The target was a DUF2845 domain-containing protein from Pseudomonadaceae.

Target sequence: MGSKTTALILLAGALFGAAAEASMRCGTRLVHLGDTREQVEAKCGPADSQTFEGPSLRSDGVVQPGAVRIDRWAYGPRNGAHYHLRFIDGSLVEIRMERNP

Starting nanobody, numbered sequentially along the chain: DVQLVESGGGLVQAGGSLRLSCAASGFTIGDAFMYWGRQAPGKGREWVSFITPRSGVTAYASSVKGRFTISRDNAKNTLYLQMNNLKPEDTALYYCAKFYDDDGGGGSMSWGQGTQVTVSS

This is the structural model for those sequences.
């Protein structure tokens, strides 16, 4: 990839925001939006990193109404890219791809 | 103030169809992750379908894929769920929801009150 073209897309969001709603391929299998964490792991193996948040709790220890768990997984480098996955309440809603320079 | 008002539920025979509507106010529906969820008696809440902000990529739970279609009308600020080939196991209270980020990286759903769908065999 020509560095000048990459540099022209080098808006702060563009370095991190060359991301689109991309698909991620693991062997012959594609990861799709709506896949569960277990389905992604079955297709791609364990993520290279994982974090999660929530669900948020009230001060009395009860889950806040409407609060859900958010998982953020990363795979990569794979196929020249890093993939960032976000799960809302256990379902994949977002795949963001970052190409290695 | 975010409000979500579902309508279009009812009693229908197996194999039939219904279209649910969710009128949204207090935000622009095309800018949000929007969901349909359902809760059957004696079961936990399950997600049914969602549509992503702006690009409108759709996803479905495996139990409804091929039978249900989520869509939105940004001019009417309304979310829809077209449900075809309904089965008794689709009987549930159906909710629409808006996802929003909490401070600190977590998230929440804002749910409507729901509309009852009952599928008779």
């Amino acid at each position: 990839m020509g560095s000048k073209t990459t540099a022209l897309i080098l808006l702060a969001g563009a370095l991190f925001g060359a991301a689109a709603e991309a698909s991620m391929r693991c062997g012959t299998r594609l990861v799709h939006l709506g896949d569960t964490r277990e389905q992604v792991e079955a297709k791609c193996g364990p993520a290279d990193s994982q974090t999660f948040e929530g669900p948020s709790l009230r001060s009395d220890g009860v889950v806040q109404p409407g609060a859900v768990r958010i998982d953020r997984w990363a795979y990569g480098p794979r196929n020249g890219a890093h993939y960032h996955l976000r799960f809302i309440d256990g379902s994949l809603v977002e795949i963001r791809m970052e190409r290695n320079p | 103030d975010v409000q979500l008002v579902e309508s279009g539920g009812g009693l229908v025979q197996a194999g039939g169809s219904l279209r649910l509507s969710c009128a949204a106010s207090g935000f622009t529906i095309g800018d949000a992750f929007m969901y349909w969820g359902r809760q059957a008696p004696g079961k936990g809440r399950e997600w049914v379908s969602f549509i992503t902000p702006r690009s409108g990529v759709t996803a479905y739970a495996s139990s409804v894929k091929g039978r249900f279609t989520i869509s939105r009308d940004n001019a009417k600020n309304t979310l829809y769920l077209q449900m075809n080939n309904l089965k008794p196991e689709d009987t549930a209270l159906y909710y629409c929801a808006k996802f929003y980020d909490d401070d600190g990286g977590g998230g929440s759903m804002s749910w409507g009150q729901g509309t009852q769908v009952t599928v008779s065999s």

All structures and effects on binding described here were computed rather than measured, and however plausible, they remain predictions.

The first candidate carried V57I in CDR2, where the binder's valine lay against target Glu21 and Leu33. Predicted affinity was higher than for the starting design, and the candidate became the incumbent. Ile57 packed on Leu33 but no longer on Glu21. Isoleucine keeps valine's branched shape and adds a carbon, which may have fitted the nonpolar leucine better.

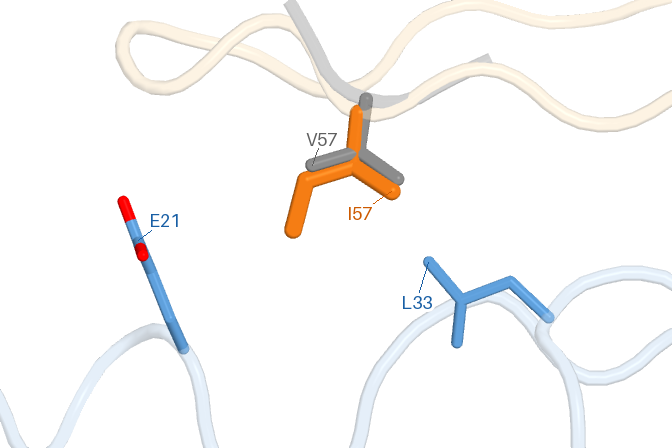
V57I is shown beside target Glu21 and Leu33, with the old side chain in gray, the new one in orange and target residues in blue. Dashes in these pictures mark polar contacts in a single prediction; the text counts only contacts that most of the models share.

With Ile57 in place, S108L enlarged a CDR3 serine that only grazed target Gly66, Ala67 and Val68. Predicted binding was sharply reduced, and the nanobody could not be placed reliably on the target. The flanking binder residues, Gly107 and Met109, both formed backbone hydrogen bonds to this stretch, so a bulky leucine between them may have disturbed the pairing.

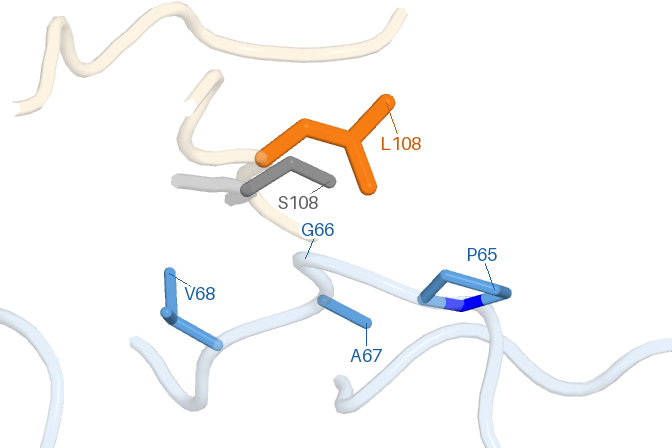
S108L is shown with target Pro65, Gly66, Ala67 and Val68.

The CDR2 mutation A59D put a charge where alanine had rested on target Leu33. This candidate was far inferior by the score and gave no dependable model of the complex. A carboxylate pressed against leucine would lose water without gaining a polar partner, a likely source of the penalty.

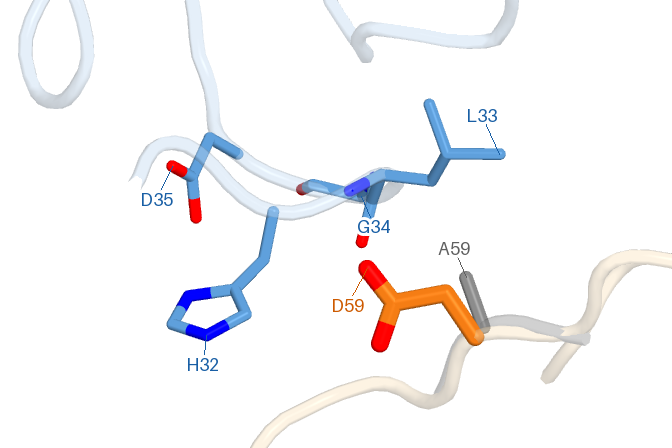
A59D is overlaid on the incumbent's pose, near target His32, Leu33, Gly34 and Asp35.

In CDR3, D102H replaced an aspartate that made glancing contact with target Ser56. Predicted binding was essentially unchanged, and the incumbent stayed. His102 formed a hydrogen bond to Ser56, binder Ile57 reached target Glu21, and the backbone of binder Gly106 bonded to target Glu53, while that of Gly105 released target Arg72. These gains and losses may have roughly cancelled.

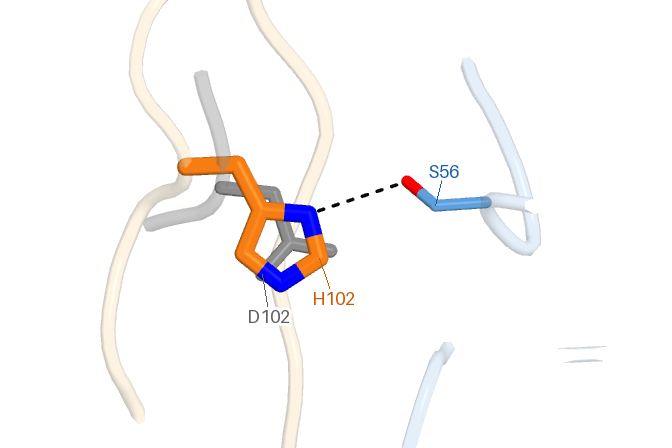
D102H is shown beside target Ser56.

The mutation F99L shrank a CDR3 phenylalanine that sat on Val68, Ile70 and Ile88, a hydrophobic patch on the target's strands. Predicted affinity was much lower, and no convincing binding mode emerged. Although also nonpolar, leucine probably could not cover the patch as the broad, flat ring had.

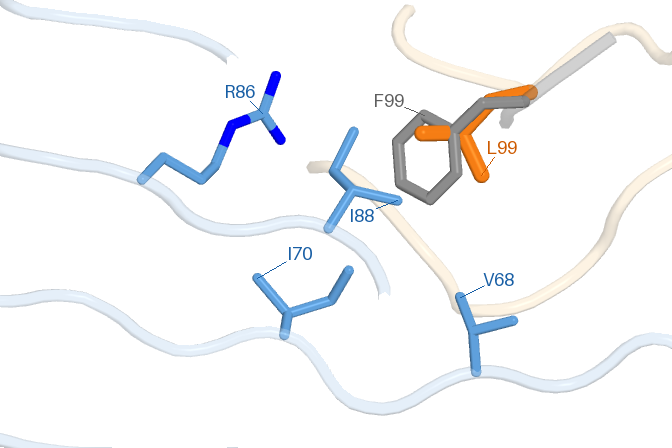
F99L is overlaid on the incumbent's pose, with target Val68, Ile70, Arg86 and Ile88.

Another candidate, D102S, exchanged the CDR3 aspartate at the edge of target Ser56 for a small neutral residue. It was inferior to the incumbent by the score. Ser102 still only brushed Ser56; binder Ser108 gained a hydrogen bond to the backbone of target Gly66, and binder Gly105 lost its bond to target Arg72. Histidine had given up the same bond and the negative charge without penalty, so its own bond to Ser56 perhaps supplied compensation that serine lacked.

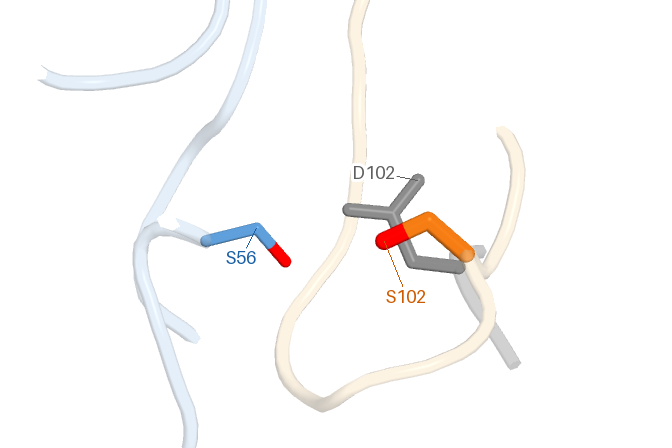
D102S is shown beside target Ser56.

Next door, D101E lengthened the CDR3 side chain that formed a salt bridge with target Arg86. The mutation was expected to leave affinity about the same and was not kept. Glu101 bridged both Arg72 and Arg86, and binder Phe33 now met Arg86, but the bond from binder Gly105 to Arg72 disappeared. The longer acid seemingly traded one way of engaging Arg72 for another.

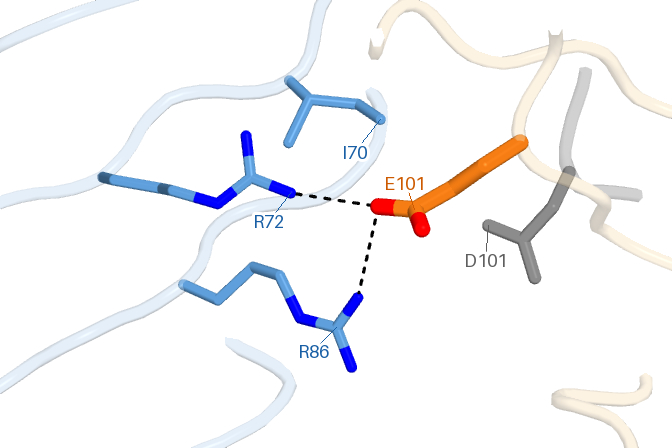
D101E is shown with target Ile70, Arg72 and Arg86.

The mutation F50Y added a hydroxyl to the CDR2 ring that contacted target Leu33, Gly34 and Val93. Predicted binding was greatly reduced, leaving the nanobody's position uncertain. This largely nonpolar site may have offered neither room nor a hydrogen-bond partner for the extra oxygen.

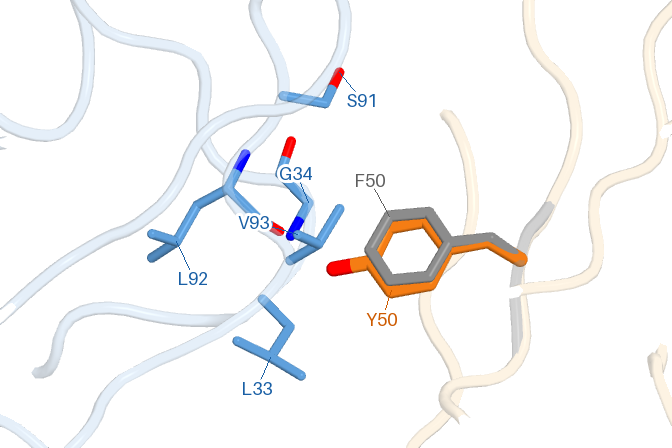
F50Y is overlaid on the incumbent's pose, with target Leu33, Gly34, Ser91, Leu92 and Val93.

In CDR1, F33L replaced a phenylalanine that packed against target Ile88 and Val93 in the incumbent. The candidate was superior by the score and became the new incumbent, carrying both V57I and F33L. The binder's Leu33 kept the Val93 contact and gave up Ile88, while binder Met109 gained packing on target Val68. The smaller side chain may have let CDR3 settle more favorably against the target.

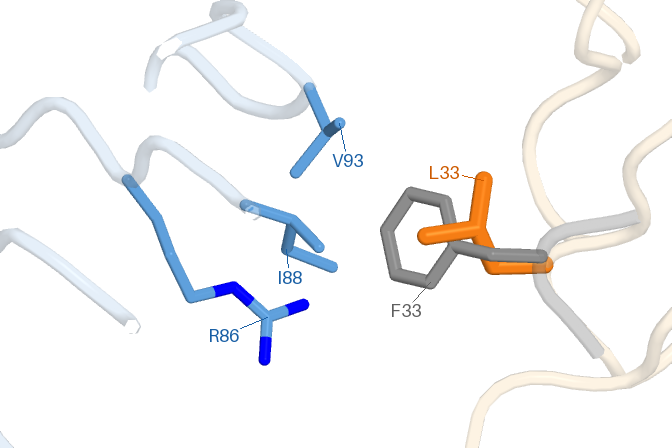
F33L is shown with target Arg86, Ile88 and Val93.

On this background, F99W expanded the CDR3 ring lying across target Val68, Ile70 and Ile88. The mutation was expected to reduce affinity severely, and no trustworthy complex was obtained. Aromatic character alone was apparently insufficient: where leucine had perhaps been too small, tryptophan was probably too large.

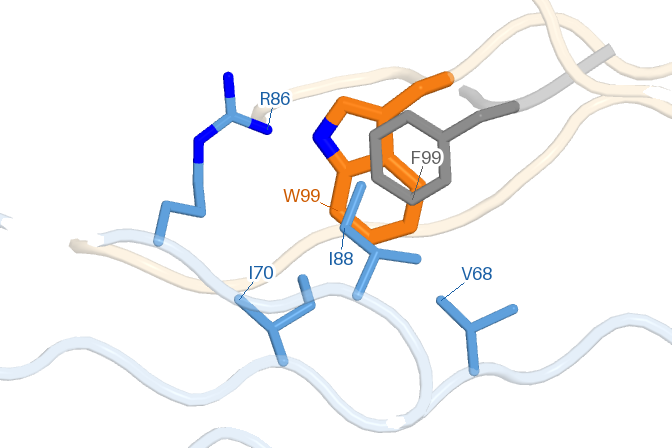
F99W is shown with target Val68, Ile70, Arg86 and Ile88.

The mutation G105D gave an acidic side chain to the CDR3 glycine whose backbone bonded to target Arg72. Predicted affinity was about level with that of the incumbent, which was retained. Asp105 formed a hydrogen bond to target Ser56 instead. Binder Asp101 gained a salt bridge to Arg72 but also approached the like-charged target Glu53, and binder Met109 lost its packing on target Val68. The new attractions plausibly just offset these costs.

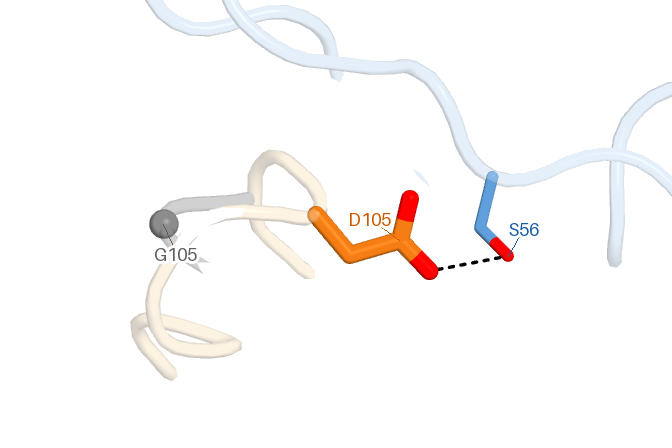
G105D is shown near target Ser56, with the incumbent overlaid on the new pose.

A further candidate, G105Y, placed a large aromatic residue at the same Arg72-bonded glycine. Predicted binding was again little changed, so the glycine stayed. Tyr105 lost the bond and merely skimmed target Glu53, Gly54 and Ser56, while binder Asp101 once more paired with Arg72 and neared Glu53. Tolerance of such different residues suggested that position 105 had spare room but little for a side chain to grip.

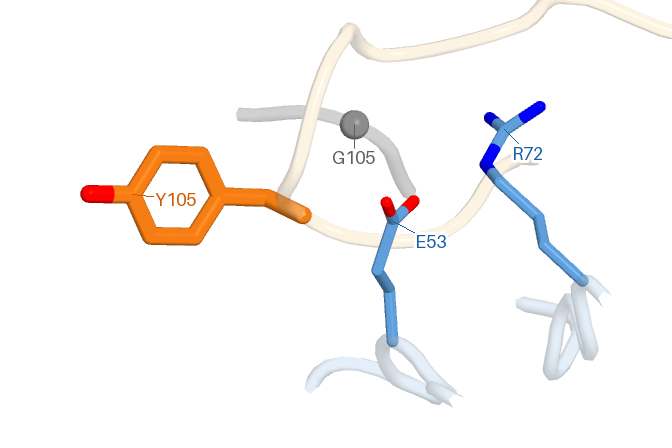
G105Y is shown with target Glu53 and Arg72.

Back in CDR2, F50R substituted a long, positively charged side chain for the ring on target Leu33, Gly34 and Val93. By the score it was far inferior, and its contacts could not be assigned with confidence. Arginine likely sacrificed the ring's packing while bringing charge into a nonpolar site.

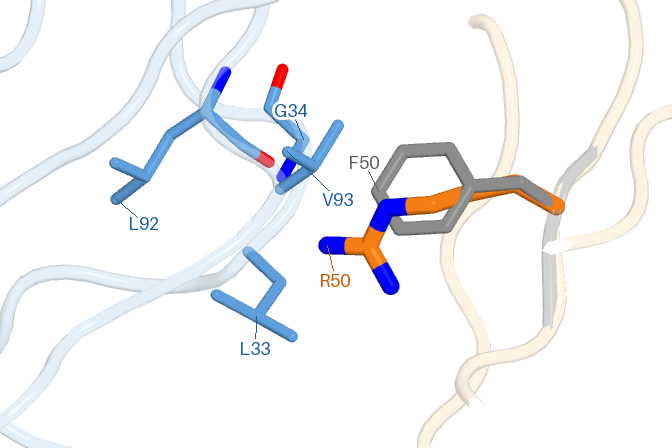
F50R is overlaid on the incumbent's pose, with target Leu33, Gly34, Leu92 and Val93.

The mutation F50L offered those same target residues a smaller, aliphatic partner in place of phenylalanine. Predicted affinity was far lower, with no well-defined bound arrangement. Taken with tyrosine and arginine, this implied that the site depended on phenylalanine's size and shape as well as its hydrophobicity.

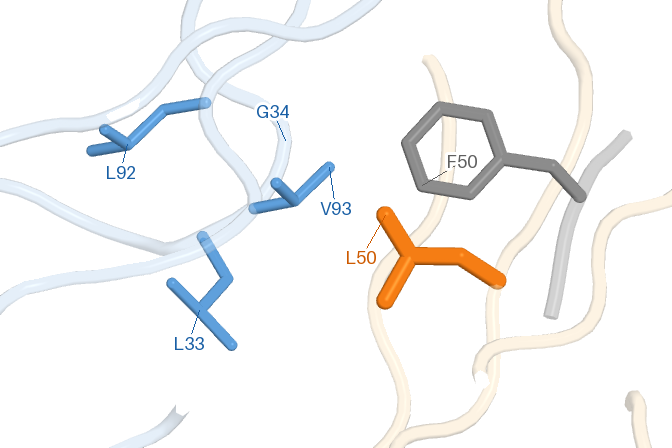
F50L is shown with target Leu33, Gly34, Leu92 and Val93.

In CDR3, F99I swapped the ring over target Val68, Ile70 and Ile88 for a side chain branched close to the backbone. Predicted binding was strongly reduced, and the modelled complex was unreliable. Like leucine, isoleucine presumably lacked the reach and flat face to span the patch.

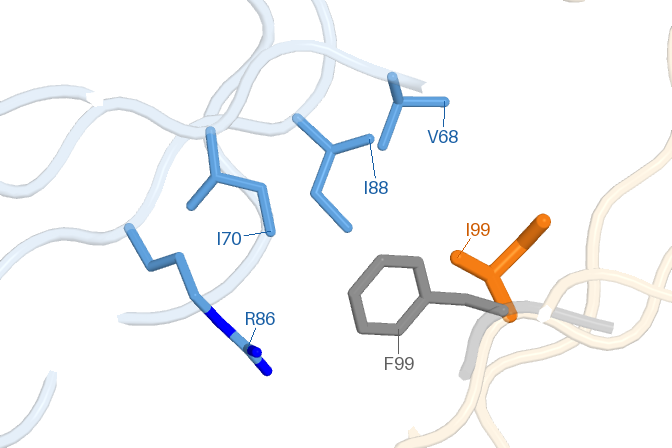
F99I is overlaid on the incumbent's pose, with target Val68, Ile70, Arg86 and Ile88.

The mutation G107Q added a side chain to the CDR3 glycine that paired backbone to backbone with target Val68. It was expected to reduce affinity greatly, and no credible placement was found. Glycine permits close approach and unusual backbone angles, either of which this pairing may have required.

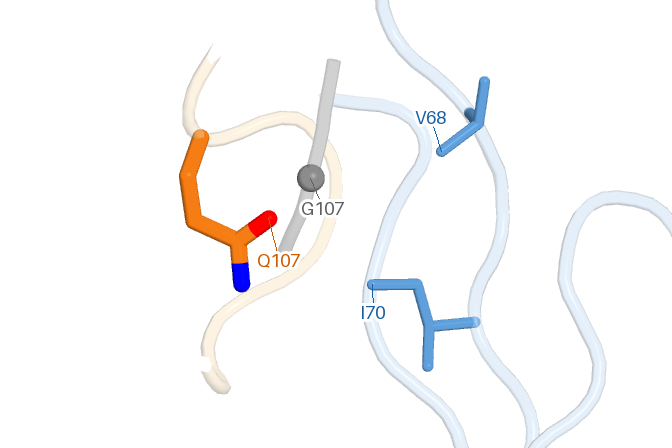
G107Q is overlaid on the incumbent's pose, with target Val68 and Ile70.

The best design overall was therefore the incumbent carrying F33L and V57I. Its predicted affinity was much higher than that of the starting nanobody, and its interface was modelled with confidence.

Final sequence: DVQLVESGGGLVQAGGSLRLSCAASGFTIGDALMYWGRQAPGKGREWVSFITPRSGITAYASSVKGRFTISRDNAKNTLYLQMNNLKPEDTALYYCAKFYDDDGGGGSMSWGQGTQVTVSS

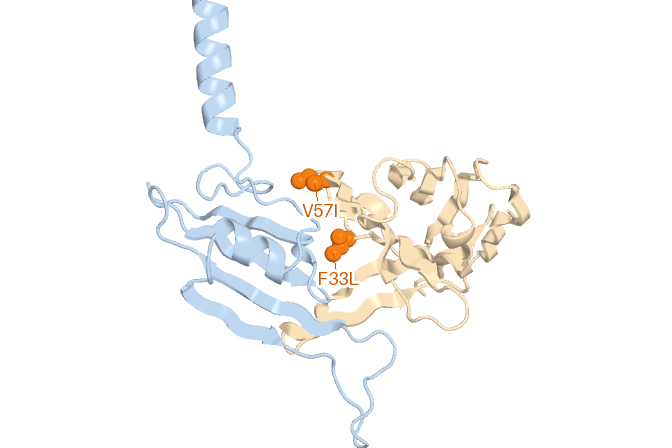
The whole final complex is shown with the target in pale blue, the binder in pale orange and the F33L and V57I side chains as orange spheres.

Against this target, the predictions favored a binder anchored by two phenylalanines: Phe50 on target Leu33, Gly34 and Val93, and Phe99 on target Val68, Ile70 and Ile88. Around them, aliphatic residues were preferred, with leucine at binder position 33 facing target Val93, and isoleucine at 57 and alanine at 59 facing target Leu33. Framework Trp47 contacted target Gly34 and Ser91, and Trp111 contacted target Gly66, though neither tryptophan was varied.

In CDR3, the favored design paired the backbones of Gly107 and Met109 with target Val68 and Gly66, keeping a small serine between them. Either acidic residue at binder position 101 served target Arg86, position 105 accepted aspartate or tyrosine without gain, and position 102 accepted histidine but fared worse with serine. Above all, the predictions argued against changing the size, shape or polarity of either anchoring ring, placing an acid at position 59, or adding bulk at 107 or 108.